The target is profilin, a small protein that binds actin monomers. The site is formed by the helices near the two ends of its chain, together with the terminal loops beside them.

Target sequence: MSAWDPYLDNLIARSKDGAGNTHIDKACIIGMNDGGSLWITATHANAIQITQPEAKTIAQCFNSKKYDTFTMNGVRVGGLKYQFLREMDNTVFAKKKEHGAVTLQASKTAVIIAHCPEGKQQGTANKAVNDIVEYLVSVGV

Starting binder, a 66-residue minibinder: SRREERLKRRFRRVLRRFYRVYPDGDAEAEQTNAEVLFAIMEGDFDEAERLFEELERLMDEAERRQ

The two are predicted to dock like this:
């Protein structure tokens, strides 16, 4: 069990709104500077089943700050191809019809990847991701 | 809070030492490091201080072996 698993649990909890709806159902954390190593336990119930090639591509894009691969080939997460929407402030947004959306946001050393299911509020999910990333950045992670 | 900010500053110093002591990483120390940071985030400041002591013990031991 990874000591980063509580961060995944916390992210999902932060995506819960006042009505009790949770806007992130699955997430993961990968290393940005080490080829996309998975920081959380792969068998965690809420872990995105990201593949090593997917994680490597994501880490390379964020590390280089060059996102052309996402524009040309989509954002590939958990065996699915999400349509790239935009990049802003080290954050990539992508969506896939009937599957929902993914948000990928980089700290100094990690990329947090979160899935917002179809029908849930992407804005609420995005705020939860940003809160965790800003915390990591604030302490040098 | 003032305690939270002090612990965050301590964490930044500990992190610099961490990278110096473990330039190629260390699984146990990395886990403890992540636990310290999580405790601070949750406001568990007594736990964070206890975990800092554990992490510093690990780093002291590693430096003695070098």
């Amino acid at each position: 069990m990874s000591a980063w698993d509580p961060y995944l649990d916390n992210l999902i909890a932060r995506s819960k709104d006042g009505a009790g709806n949770t806007h992130i159902d699955k997430a993961c954390i990968i290393g940005m500077n080490d080829g996309g190593s998975l920081w959380i336990t792969a068998t965690h119930a809420n872990a995105i089943q990201i593949t090593q090639p997917e994680a490597k591509t994501i880490a390379q894009c964020f590390n280089s700050k060059k996102y052309d691969t996402f524009t040309m080939n989509g954002v590939r997460v958990g065996g699915l191809k999400y349509q790239f929407l935009r990049e802003m402030d080290n954050t990539v947004f992508a969506k896939k019809k009937e599957h929902g959306a993914v948000t990928l946001q980089a700290s100094k050393t990690a990329v947090i990847i979160a899935h917002c299911p179809e029908g849930k509020q992407q804005g609420t999910a995005n705020k939860a991701v940003n809160d965790i990333v800003e915390y990591l950045v604030s302490v040098g992670v | 809070s003032r305690r939270e900010e002090r612990l965050k500053r301590r964490f930044r110093r500990v992190l610099r030492r961490f990278y110096r002591v473990y330039p190629d990483g260390d699984a146990e120390a990395e886990q403890t490091n992540a636990e310290v940071l999580f405790a601070i985030m949750e406001g568990d400041f007594d736990e964070a201080e206890r975990l800092f002591e554990e992490l510093e013990r690990l780093m002291d031991e590693a430096e003695r072996r070098q």

On profilin, the site includes Ala3, Trp4, Pro6, Tyr7, Asn10 and Arg14 from one end of the chain, and Ile132, Tyr135, Ser138 and Val139 from the other. The binder faces it with two helices. All complexes here are computer models, and all outcomes are predictions rather than measurements. Each replacement is made in the working design, the best so far, and compared with it.

## Design 1: E42D

Problem: What happens when E42D shortens an acidic side chain on the binder's second helix?

Solution: It ranks better and becomes the working design. Glu42 hydrogen-bonds to profilin's Asn10, whereas Asp42 forms a salt bridge with its Arg14, a charge pairing that plausibly helps.

The binder also shifts. Its Glu4 gains a hydrogen bond to target Tyr135, Glu30 meets target Ala3, and Gln31 moves from target Ala3 to Pro6, while Leu15 leaves target Gly140.

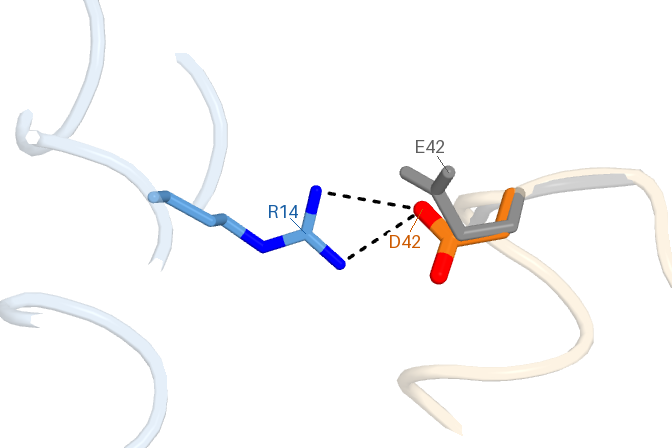
E42D, with the old binder laid onto the new pose, the old side chain gray, the new one orange and target Arg14 blue. Only one of the repeated predictions is pictured each time, with dashes for its possible hydrogen bonds; the text follows the consensus of the predictions, so the two can differ.

## Design 2: A34F

Problem: How does A34F, adding a ring on the second helix, fare?

Solution: It ranks far worse. Ala34 lies against profilin's Pro6 and Tyr7, but with phenylalanine the binder has no reliable placement. There is probably room here for little more than a methyl group.

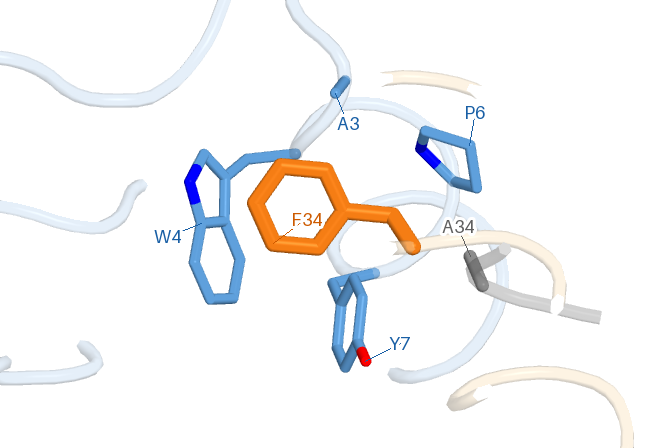
A34F beside target Ala3, Trp4, Pro6 and Tyr7.

## Design 3: Q31V

Problem: Q31V puts a branched, nonpolar residue on the second helix. What follows?

Solution: The design ranks worse. Gln31 rests on profilin's Pro6, while valine only grazes that residue and Met1, perhaps for lack of reach.

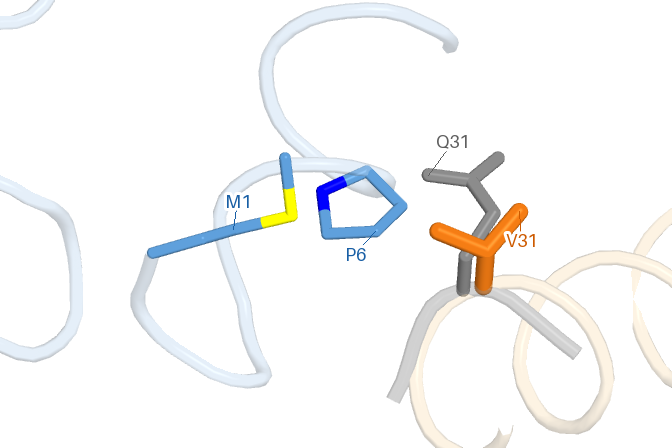
Q31V with target Met1 and Pro6.

## Design 4: E30H

Problem: What does E30H do, exchanging an acid for an imidazole on the same helix?

Solution: The ranking is essentially unchanged, and the working design keeps Glu30. Both residues contact profilin's Ala3, suggesting that this contact does not need a negative charge.

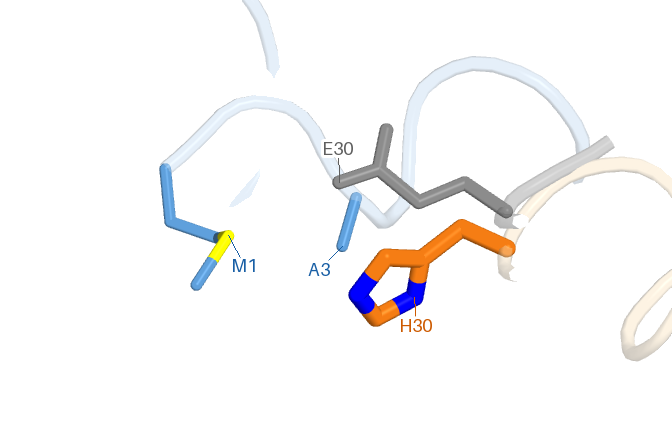
E30H near target Met1 and Ala3.

## Design 5: K8W

Problem: On the first helix, what comes of K8W, from a flexible cation to a broad aromatic?

Solution: It ranks much worse. Lys8 lies along profilin's Tyr135 and Val139 and hydrogen-bonds to its Ser138. Tryptophan leaves the modelled complex uncertain, possibly because a rigid ring cannot mimic a slender chain with a polar tip.

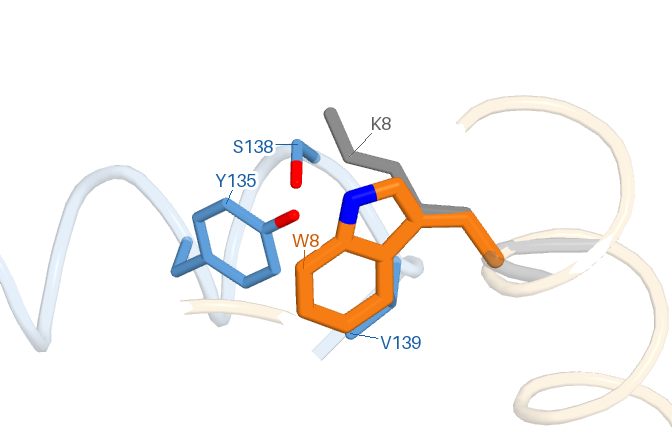
K8W laid onto the earlier pose, with target Tyr135, Ser138 and Val139.

## Design 6: E4Y

Problem: How does E4Y, near the start of the first helix, compare?

Solution: This design ranks far worse. The binder's Glu4 hydrogen-bonds to profilin's Tyr135, and with tyrosine no dependable arrangement emerges. A carboxylate may be the better partner for the target's hydroxyl, though that bond alone may not explain so large a drop.

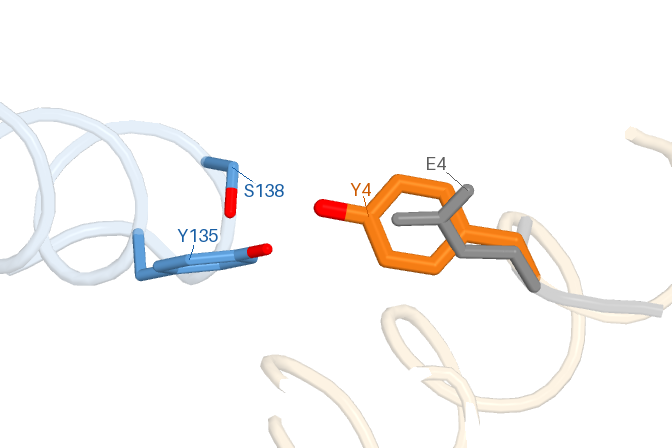
E4Y beside target Tyr135 and Ser138.

## Design 7: M41W

Problem: What if M41W enlarges a hydrophobic residue on the second helix?

Solution: The result ranks far worse. Met41 fits against profilin's Arg14, Ile132 and Tyr135, whereas the tryptophan design cannot be placed with confidence. Methionine likely bends to this surface in a way that an indole cannot.

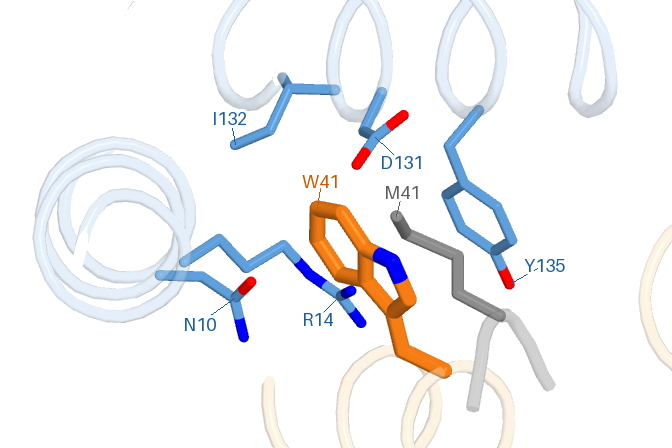
M41W among target Asn10, Arg14, Asp131, Ile132 and Tyr135.

## Design 8: D42A

Problem: D42A removes a carboxylate from the second helix. Where does that rank?

Solution: It ranks worse. The salt bridge to profilin's Arg14 disappears, and Ala42 makes no lasting contact, which supports a role for the charge pair. The binder shifts too: Gln31 and Ala34 regain target Ala3, while Glu4, Glu30 and Gln31 lose target Tyr135, Ala3 and Pro6, respectively.

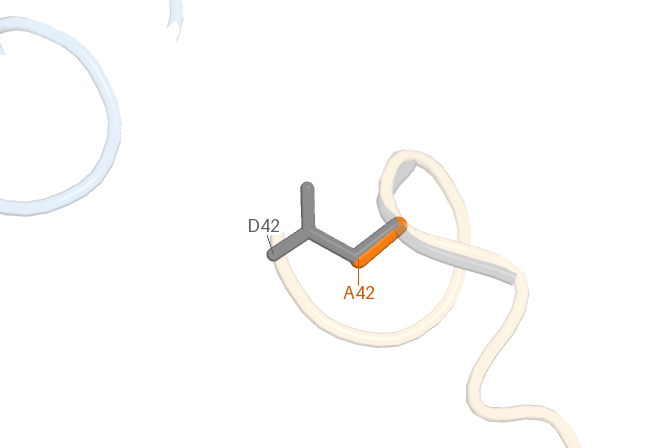
D42A, with the old binder laid onto the new pose.

## Design 9: K8Y

Problem: How does K8Y fare, placing a hydroxyl-bearing ring on the first helix?

Solution: It ranks far worse. Lysine's contacts with profilin's Tyr135, Ser138 and Val139 give way to an ill-defined complex. The ability to donate a hydrogen bond is apparently not enough here.

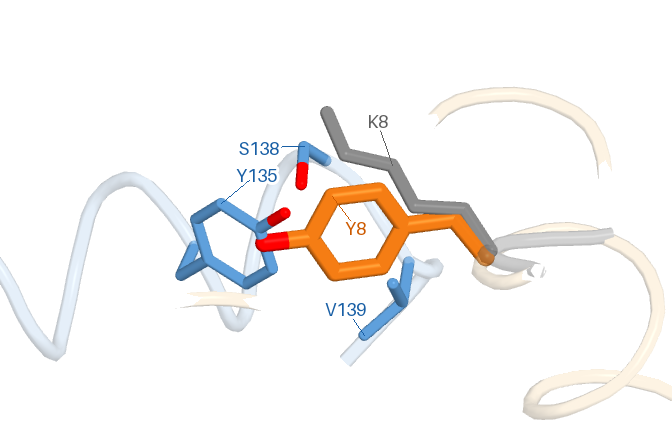
K8Y laid onto the earlier pose, near target Tyr135, Ser138 and Val139.

## Design 10: Q31Y

Problem: What does Q31Y bring, with an aromatic in place of a second-helix amide?

Solution: The design ranks worse. Despite its size, tyrosine only brushes profilin's Pro6, where glutamine sits closely. Since valine also loses this fit, flexibility may matter more than bulk.

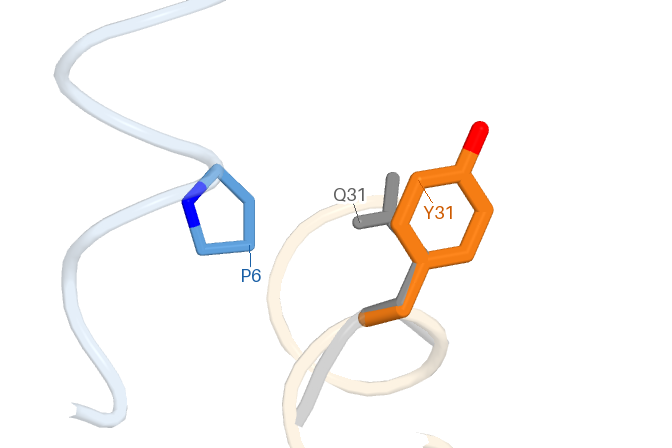
Q31Y next to target Pro6.

## Design 11: F38L

Problem: F38L exchanges an aromatic for an aliphatic residue on the second helix. What results?

Solution: It ranks much worse. Phe38 covers profilin's Pro6, Tyr7 and Asn10, and leucine yields no trustworthy placement. This patch seems to need a broad, flat face as well as hydrophobicity.

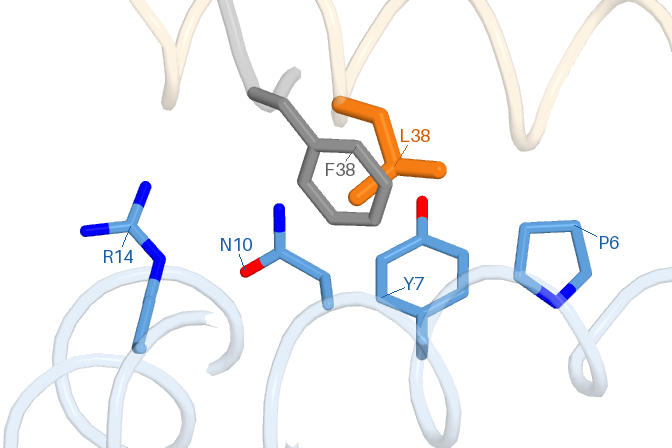
F38L with target Pro6, Tyr7, Asn10 and Arg14.

## Design 12: F38Y

Problem: And F38Y, which keeps the ring and adds a hydroxyl?

Solution: This also ranks far worse. Tyr38 still meets profilin's Pro6 and Tyr7, and its backbone hydrogen-bonds to Tyr7, but the Asn10 contact goes. The binder moves, with Leu15 reaching target Gly140, and Gln31 and Ala34 reaching target Ala3. Its Glu4, Glu30 and Gln31 lose the contacts gained in Design 1. The hydroxyl may not fit the previous arrangement.

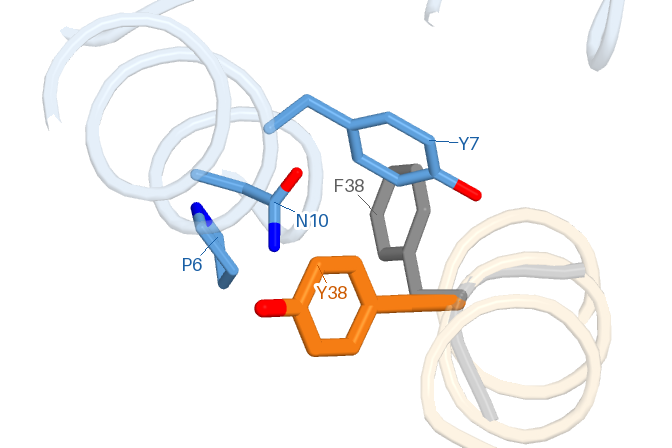
F38Y, with the old binder laid onto the new pose, beside target Pro6, Tyr7 and Asn10.

## Design 13: K8S

Problem: What happens when K8S puts a small polar residue on the first helix?

Solution: The design ranks far worse, and its position on profilin is uncertain. Serine is probably too short to span target Tyr135, Val139 and Ser138 as lysine does. Together with the aromatic replacements, this suggests a need for length with flexibility, and perhaps positive charge.

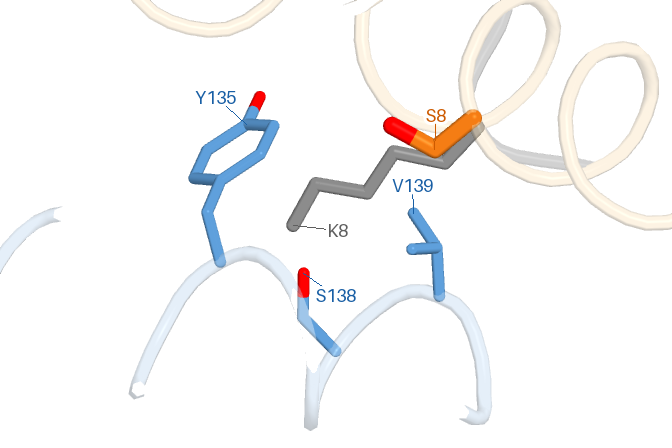
K8S laid onto the earlier pose, with target Tyr135, Ser138 and Val139.

## Design 14: L37Y

Problem: How does L37Y, introducing a phenol on the second helix, compare?

Solution: It ranks much worse. Leu37 sits among profilin's Tyr7, Tyr135 and Val139, where the terminal helices meet. Tyrosine gives no convincing complex, likely because it crowds this junction.

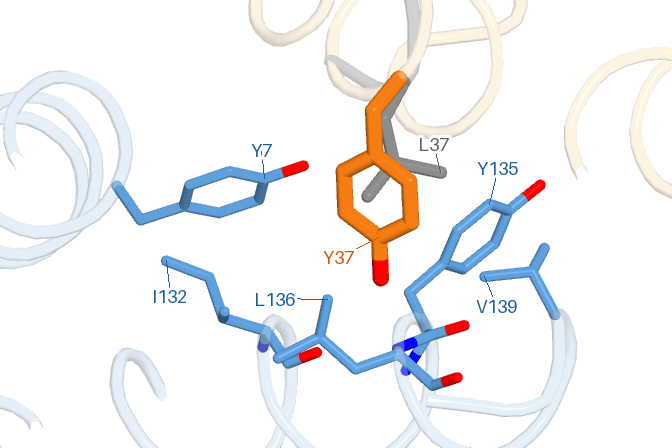
L37Y among target Tyr7, Ile132, Tyr135, Leu136 and Val139.

## Design 15: E30A

Problem: E30A trims a second-helix acid to a methyl group. What follows?

Solution: It ranks better and joins E42D in the working design. Ala30 keeps the contact with profilin's Ala3, and the binder's Tyr19 gains a hydrogen bond to target Trp4. Because histidine makes no clear difference, small size or alanine's preference for helices is a likelier cause than charge removal alone.

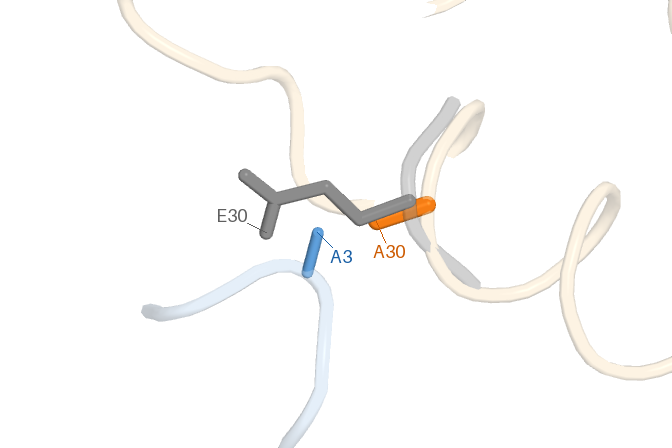
E30A beside target Ala3.

## Design 16: L37A

Problem: What does L37A do, shortening a hydrophobic residue on the second helix?

Solution: The design ranks better, and the replacement is kept. Ala37 still touches profilin's Tyr7 and Tyr135 but gives up Val139. The binder's Phe11 now reaches target Tyr135, while Glu4 loses its hydrogen bond there. Given the tyrosine result, less bulk probably lets neighbouring residues settle against the junction.

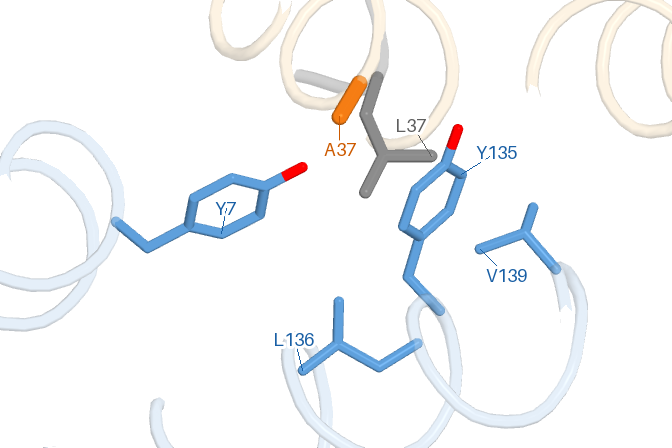
L37A with target Tyr7, Tyr135, Leu136 and Val139.

## What profilin wants from a binder

The best design is E30A+L37A+E42D, which ranks far better than the start and has a confidently predicted interface.

Final sequence: SRREERLKRRFRRVLRRFYRVYPDGDAEAAQTNAEVAFAIMDGDFDEAERLFEELERLMDEAERRQ

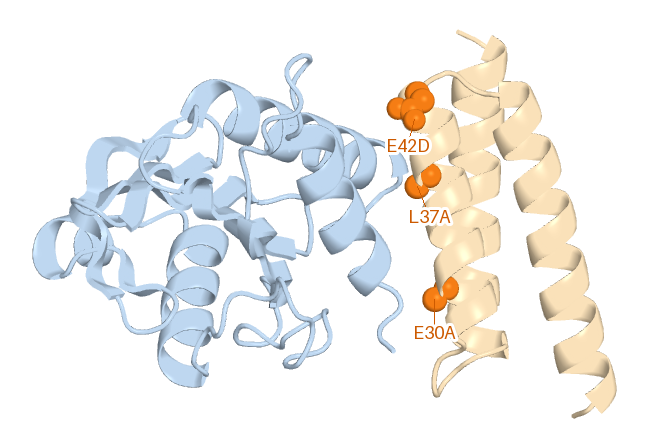
The final complex, with profilin pale blue, the binder pale orange and the side chains of E30A+L37A+E42D as orange spheres.

On the binder's second helix, the predictions favor alanine at positions 30, 34 and 37, facing profilin's Ala3, Pro6, Tyr7 and Tyr135. Around these they favor flexible Gln31 on target Pro6, the plain ring of Phe38 over target Pro6, Tyr7 and Asn10, pliable Met41 against target Ile132 and Tyr135, and the short acid Asp42 paired with target Arg14.

On the first helix, they favor Lys8, which combines nonpolar contact with a hydrogen bond to target Ser138. The binder's Phe11, Arg12 and Tyr19 also take part in the modelled interface, although no replacement tests them.

The predictions argue against large aromatics at binder positions 4, 8, 31, 34, 37 and 41, against shortening Lys8 or Gln31, against leucine or tyrosine at 38, and against removing the acid at 42.